# Interface mutations in a minibinder against a WhiB family regulator

The target was a WhiB family redox-sensing transcriptional regulator from *Streptosporangium*: MAIAAAIRTWHDDAECRGIDHYVFANDTEPLPDGRPRPPYDDEEAKRYCRRCPVRERCLKDALDRRDFHLTRGGLNSDELRAESRRRVRRAAAAR

The starting design was an 89-residue minibinder: SRERRLFRRLKRVVRDFLKSQVENGLVKEFSENQVDIIASEVLKALKNPKATDRKLSEALKEVIDKLGFKYFPLDTYSLVLSLKEVYKN

This is the structural model for those sequences.
Amino acid sequence: MAIAAAIRTWHDDAECRGIDHYVFANDTEPLPDGRPRPPYDDEEAKRYCRRCPVRERCLKDALDRRDFHLTRGGLNSDELRAESRRRVRRAAAAR
Amino acid sequence: SRERRLFRRLKRVVRDFLKSQVENGLVKEFSENQVDIIASEVLKALKNPKATDRKLSEALKEVIDKLGFKYFPLDTYSLVLSLKEVYKN
Repeated sequence: MAIAAAIRTWHDDAECRGIDHYVFANDTEPLPDGRPRPPYDDEEAKRYCRRCPVRERCLKDALDRRDFHLTRGGLNSDELRAESRRRVRRAAAAR
Repeated sequence: SRERRLFRRLKRVVRDFLKSQVENGLVKEFSENQVDIIASEVLKALKNPKATDRKLSEALKEVIDKLGFKYFPLDTYSLVLSLKEVYKN
């Protein structure tokens, strides 16, 4: 029924639903044998985000919450921080 | 005290998270007691220096589940990272 679908949130349409969340975050914990993990590669996460029908809403949410731990809305942590600074500068300049 | 200041900081992070979950429709409402419960359980888990991020995430999911809140797994993992950052700084 359309009403039941309407009580769901935009998260229910996210392409990353059910995917190991460590795809979207740097996992710094050592491997079971004690070796360090490889450096984080955001390419897999970005592939999910490129297909995600709610990508723009996800990006807005991350920026609104200043949540920069994960790859969100197609941007990794560093890119989210840079985008956040750009929007703050643009808002300040518009005054 | 140092631990009381830490607990207040952890509670602030949890409260801000729950506010955002209300805005996103995952949580209908919450109380300060529920903030305290979540912060307390996470602080307990954080005190174990051998706890992994995965174990911390599972502890957080367990307490959120007991309180009956809907959640998105990526959001809870991000919350773990925020709380861990507060605990270590």

The site combined a largely nonpolar patch (target Cys16, His21, Phe24 and Leu70) with charged and polar surroundings, including target Asp27, Glu29, Arg65, Asp67 and His69. The binder's fourth helix lay against the patch, supported by its first and third helices and by loops. All structures and binding effects described here came from computation, not experiment. Residues belong to the binder unless assigned to the target.

## 1. Asp53Ser and Leu74Ala

This variant was predicted to bind far less strongly than the starting design. In helix 4, Leu74 had covered the whole patch, whereas alanine only grazed target His21 and Leu70. Ser53 added a hydrogen bond to target Glu29, so lost nonpolar packing seemed the likelier cause.

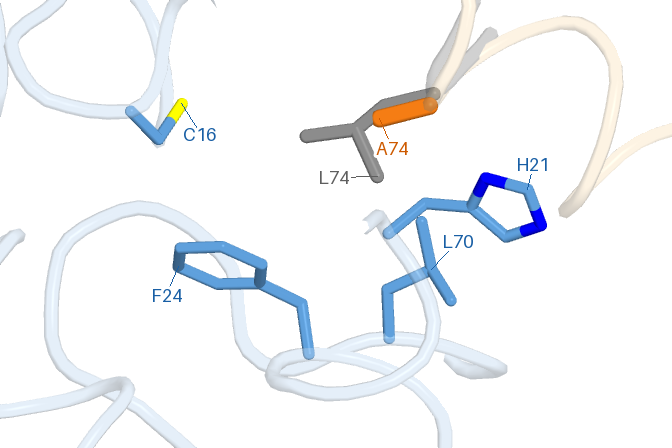
Leu74Ala beside target Cys16, His21, Phe24 and Leu70, with the old side chain gray, the new one orange and target residues blue. Only one of the repeated predictions is pictured each time, with dashes for its possible hydrogen bonds; a bond that most other predictions lack is treated as absent in the text.

## 2. Gly25Tyr, Arg54Ala and Phe72Tyr

The computed verdict was a severely impaired binder. Previously, loop residue Gly25 had skimmed target Thr9, Arg54 had paired with target Asp27, and loop residue Phe72 had rested against target His11, Ala14, Cys16 and Arg17. No reliable complex emerged to explain the loss.

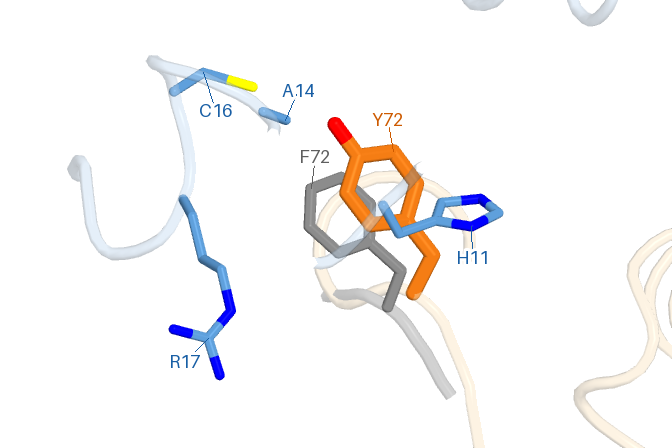
Phe72Tyr with target His11, Ala14, Cys16 and Arg17.

## 3. Lys61Ser, Ser78Gln and Ser82Lys

These mutations produced weaker predicted binding. In helix 4, Ser78 and Ser82 had hydrogen-bonded to target Asp67 and His69, respectively. Gln78 now bonded to target His69 and Lys82 formed a salt bridge with target Asp67, while position 61 remained without a steady partner. These plausible contacts did not explain the decline.

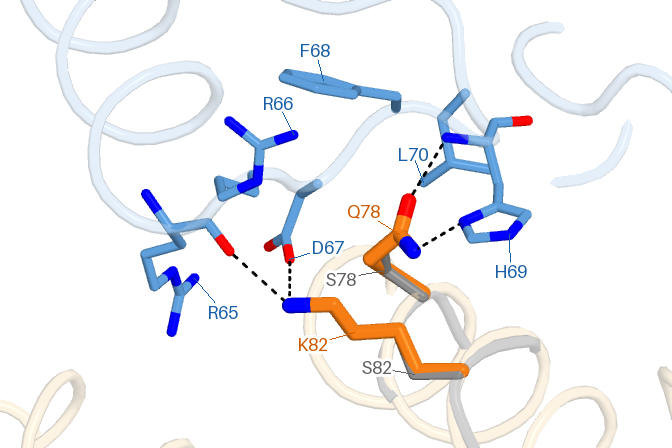
Ser78Gln and Ser82Lys with target Arg65, Asp67, His69 and Leu70.

## 4. Asp53Ser, Pro73Ser and Ser82Gln

This variant was expected to bind more strongly than the starting design. In helix 3, Ser53 hydrogen-bonded to target Asp27 and Glu29, presumably relieving repulsion between the old aspartate and that glutamate. Ser73 bonded to target His21, where proline had made no lasting contact, and Gln82 traded a hydrogen bond to target His69 for packing. No mutation could be credited alone, and all three were carried forward.

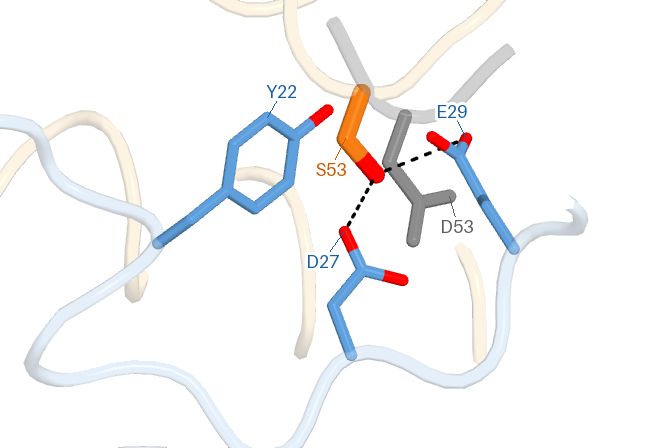
Asp53Ser with target Tyr22, Asp27 and Glu29.

## 5. Arg54Tyr, Ser73Gly and Ser78Tyr

In the model, this variant seemed to bind far less strongly than the best design so far. The mutations removed Arg54, by now only lightly engaged, and the serines bonded to target His21 and Asp67. Tyrosine may have been too bulky at position 78, but the binder could not be placed with confidence.

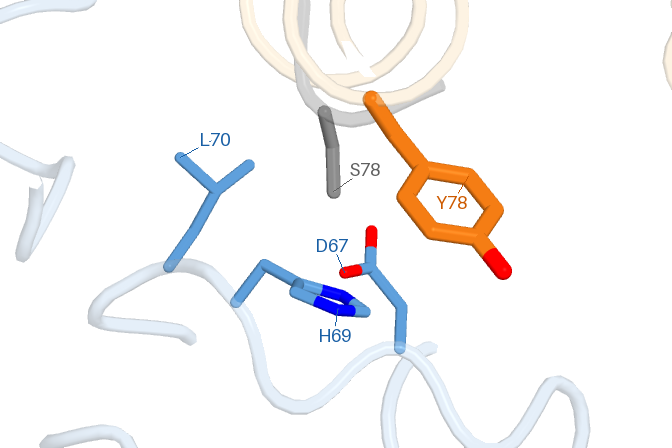
Ser78Tyr with target Asp67, His69 and Leu70.

## 6. Ser53Thr, Leu74Ile and Glu85Arg

The prediction was a greatly impaired binder. Thr53 lost the hydrogen bonds to target Asp27 and Glu29. Ile74, which branches nearer the backbone than leucine, kept target Phe24 and Leu70 but lost target Cys16 and His21. Arg85 gave up a bond to target His69 and approached the like-charged target Arg81. Each could have contributed.

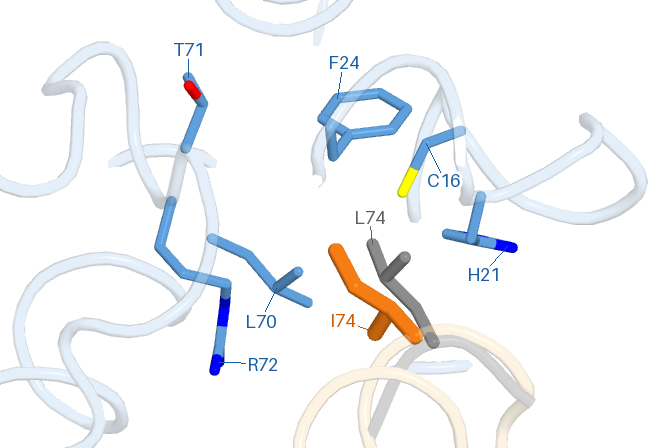
Leu74Ile with target Cys16, His21, Phe24 and Leu70.

## 7. Asn24Asp and Ser78Gly

What this pair produced was much weaker computed binding. In helix 1, Asn24 had hydrogen-bonded to target Trp10, Arg57 and Asp61. Aspartate gained a salt bridge with the arginine but, lacking the amide's donor group, faced target Asp61 with a like charge. Gly78 also forfeited the bond to target Asp67.

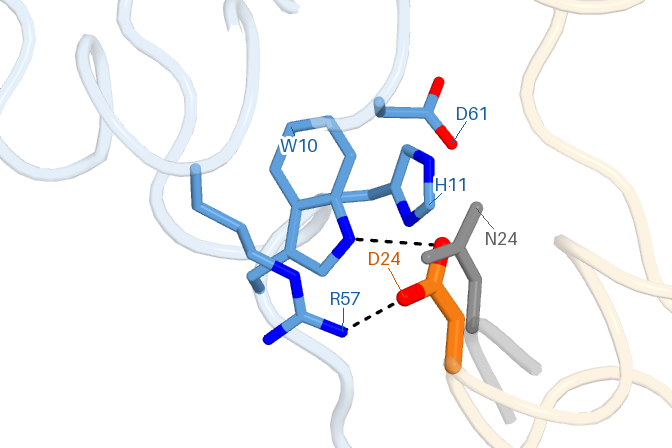
Asn24Asp with target Trp10, His11, Arg57 and Asp61.

## 8. Lys70Gln and Phe72His

Binding was expected to be far weaker than for the best design so far. Gln70 preserved the loop's bond to the backbone of target Ile7 but lost the salt bridge with target Asp12. The smaller, more polar His72 retained target His11 while releasing target Cys16 and Arg17, suggesting that both charge pairing and packing had suffered.

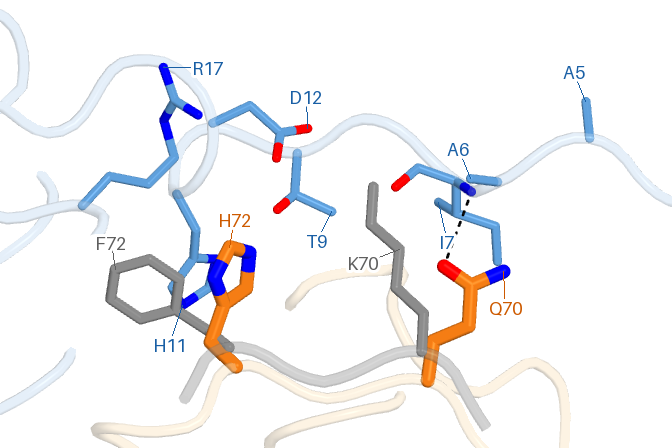
Lys70Gln and Phe72His with target Ile7, His11, Asp12 and Arg17.

## 9. Ser53Asn and Ser78Gly

As modelled, this variant appeared to bind less strongly than the best design so far. Asn53 kept its backbone bond to target Glu29 but lacked serine's side-chain bonds to target Asp27 and Glu29. Gly78 scarcely reached target Asp67 and Leu70, and new contacts elsewhere apparently failed to compensate.

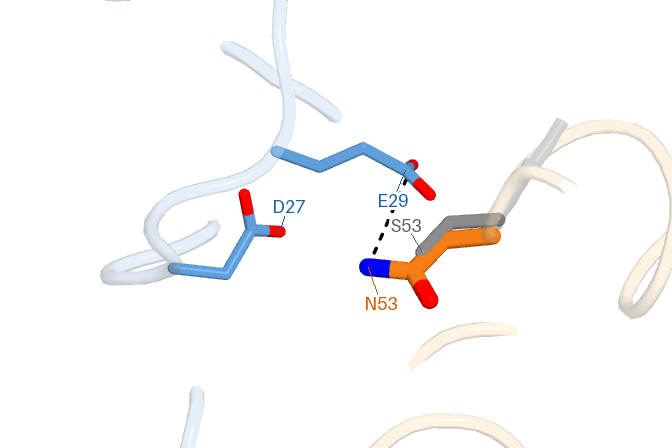
Ser53Asn with target Asp27 and Glu29.

## 10. Leu26Asn, Ser73Thr and Leu74Ile

The calculation returned a heavily impaired binder. In the loop, Asn26 replaced packing against target Thr9 and His11 with hydrogen bonds, while Thr73 made the opposite exchange at target His21. Ile74 reached target Arg72 but again missed target Cys16 and His21, suggesting that shape mattered alongside hydrophobicity.

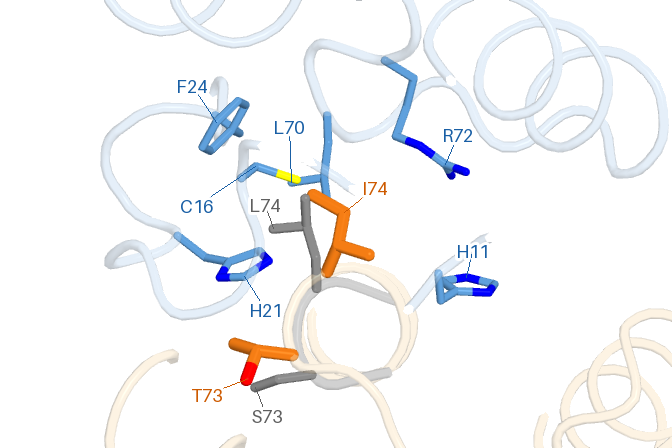
Leu74Ile and Ser73Thr with target Cys16, His21, Phe24, Leu70 and Arg72.

## 11. Ser53Asn, Lys70His and Leu74Phe

These mutations yielded much weaker predicted binding. His70 lost the links to target Ile7 and Asp12, and Asn53 lost the bond to target Asp27. Phe74 touched the same patch residues as leucine, although Phe72 slipped off target Cys16, possibly displaced by the added ring.

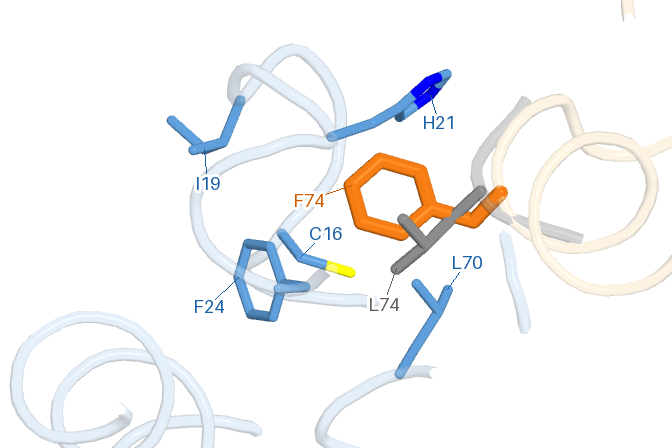
Leu74Phe with target Cys16, Ile19, His21, Phe24 and Leu70.

## 12. Phe17Leu, Ser20Ala and Leu81Met

This variant was expected to bind far more weakly than the best design so far. In helix 1, Ser20 had leaned on target Arg65 and Phe17 had brushed it, while Leu81 in helix 4 had lain against target His69. Without a dependable model of the complex, the cause remained unresolved.

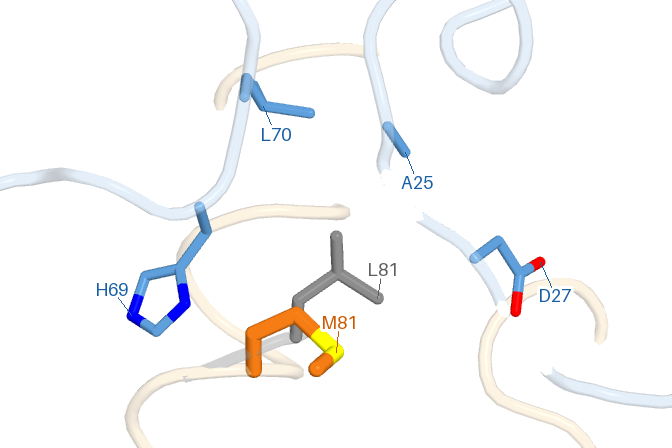
Leu81Met with target Ala25, Asp27, His69 and Leu70.

## 13. Glu23Phe and Leu26Gln

Computed binding seemed far weaker than for the best design so far. Position 23 remained marginal to target Arg57. Gln26, like asparagine earlier, substituted hydrogen bonds for packing on target Thr9 and His11, and Leu74 lost target Leu70. The new bonds may not have repaid the cost of stripping water from an amide.

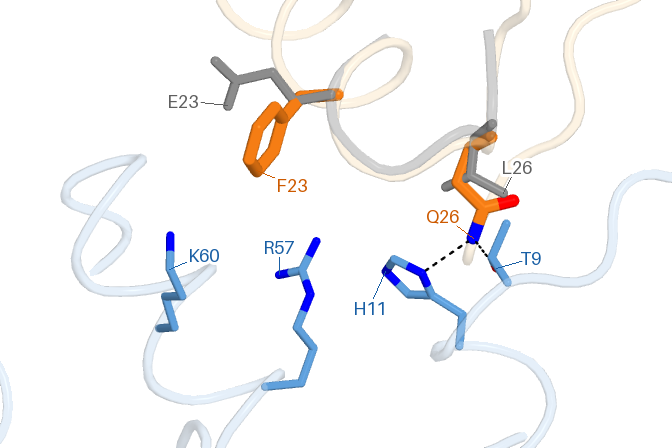
Leu26Gln and Glu23Phe with target Thr9, His11 and Arg57.

## 14. Lys70Trp and Phe72His

The modelled verdict was a severely impaired binder. Trp70 lay against target Ile7 but lost lysine's hydrogen bond to it and the salt bridge with target Asp12. His72 gained a bond to target Thr9, yet again left target Cys16 and Arg17. Leu74 also lost target Cys16 and Phe24, so the disturbance apparently spread beyond the loop.

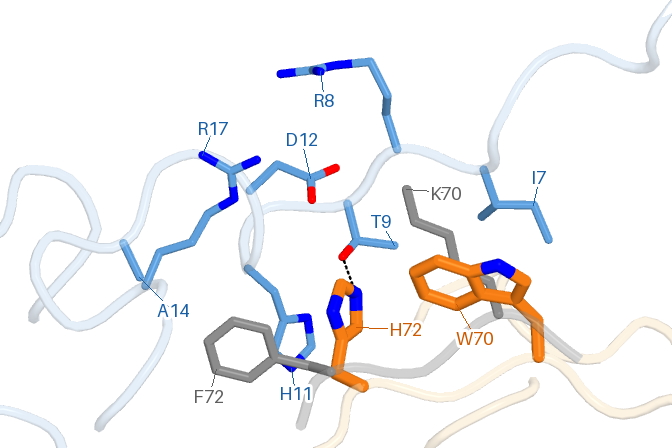
Lys70Trp and Phe72His with target Ile7, Thr9, His11, Asp12 and Arg17.

## 15. Lys61Leu and Gln82Thr

This pair produced tighter predicted binding. Where glutamine had only packed against target His69, Thr82 hydrogen-bonded to it through both backbone and side chain, although Glu85 lost its own bond there. Leu61, in helix 3, made no steady contact, whereas lysine had grazed target His21. Threonine offered the more direct explanation, but it was not tested alone, and both mutations were carried forward.

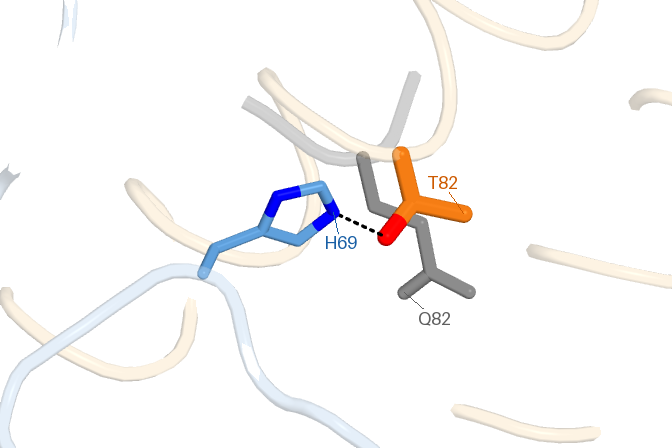
Gln82Thr with target His69.

## 16. Ser20Lys, Asp75Ser and Glu85Arg

Binding was expected to be on par with the best design so far. In helix 4, Ser75 surrendered a hydrogen bond to target His11 and a salt bridge with target Arg65. Lys20 lost its bond to that arginine, and Arg85 hardly reached target His69. Relief of repulsion from target Asp61, and a new bond from Gln21 to target Arg65, may have offset these losses. The mutations were not retained.

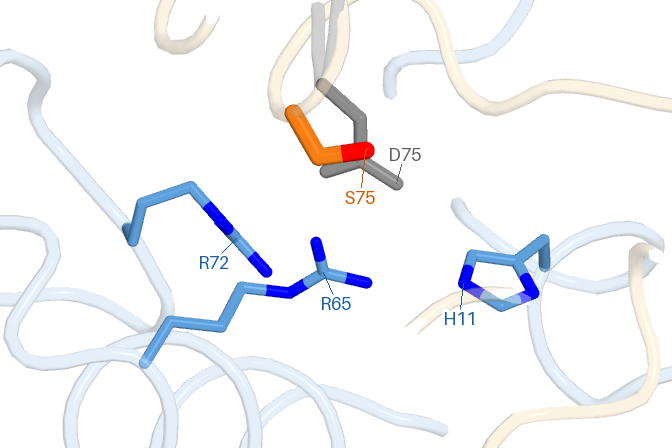
Asp75Ser with target His11, Arg65 and Arg72.

## 17. Asp16Arg and Asp75Glu

This variant was predicted to bind less strongly than the best design so far. Glu75 kept aspartate's partners, remained near the like-charged target Asp61 and added a salt bridge with target Arg72. Position 16 had no stable contact before or after. Arg54 left target His21 while Ser73 bonded to it, so the contacts gave no clear explanation.

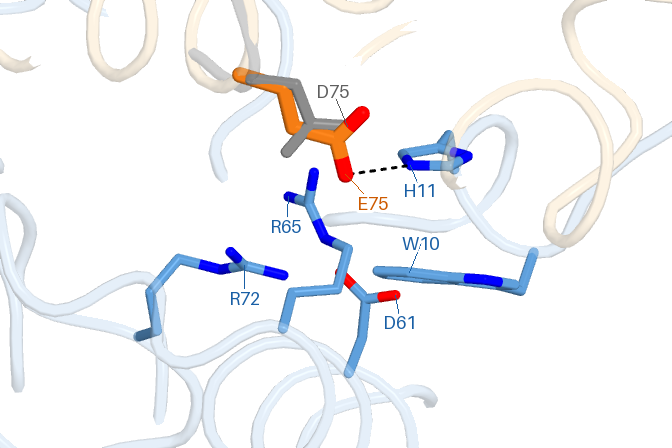
Asp75Glu with target His11, Asp61, Arg65 and Arg72.

## The final design and the target's preferences

The best design overall came from variant 15: SRERRLFRRLKRVVRDFLKSQVENGLVKEFSENQVDIIASEVLKALKNPKATSRKLSEALLEVIDKLGFKYFSLDTYSLVLTLKEVYKN

It differed from the start by Asp53Ser, Lys61Leu, Pro73Ser and Ser82Thr, and was predicted to bind far more strongly, through a confidently modelled interface.

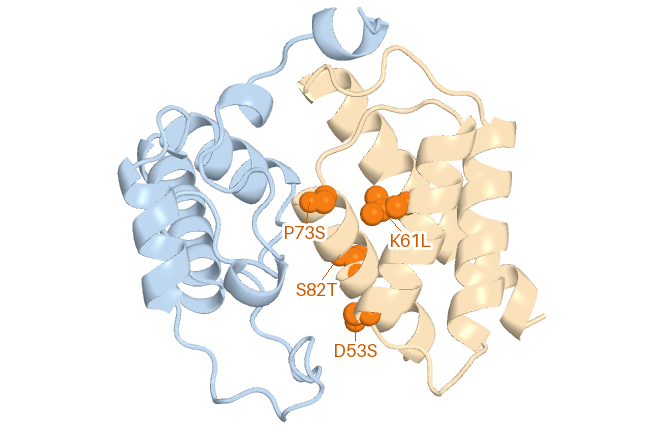
The final complex, with the target pale blue, the binder pale orange and side chains differing from the start as orange spheres.

Because mutations always came in groups, preferences at single positions remained inferences. The predictions favored a nonpolar core, with Leu74 on the target's central patch, Phe72 against target His11, Cys16 and Arg17, and Leu26 against target Thr9 and His11. Around it, they favored a neutral amide at position 24 between target Arg57 and Asp61, and lysine at 70 for target Asp12. Small hydroxyl side chains suited the remaining sites: serine at 53 for target Glu29, serine at 78 for target Asp67, threonine at 82 for target His69 and, less certainly, serine at 73.

Positions 20, 75 and 85 tolerated one joint replacement. The predictions disfavored designs that shrank or reshaped Leu74, made positions 26 or 72 more polar, removed the charge of Lys70, replaced Ser78, or placed an acid at 24 or 53. Additional hydrogen bonds or salt bridges were no assurance of better predicted binding, particularly where nonpolar packing was lost.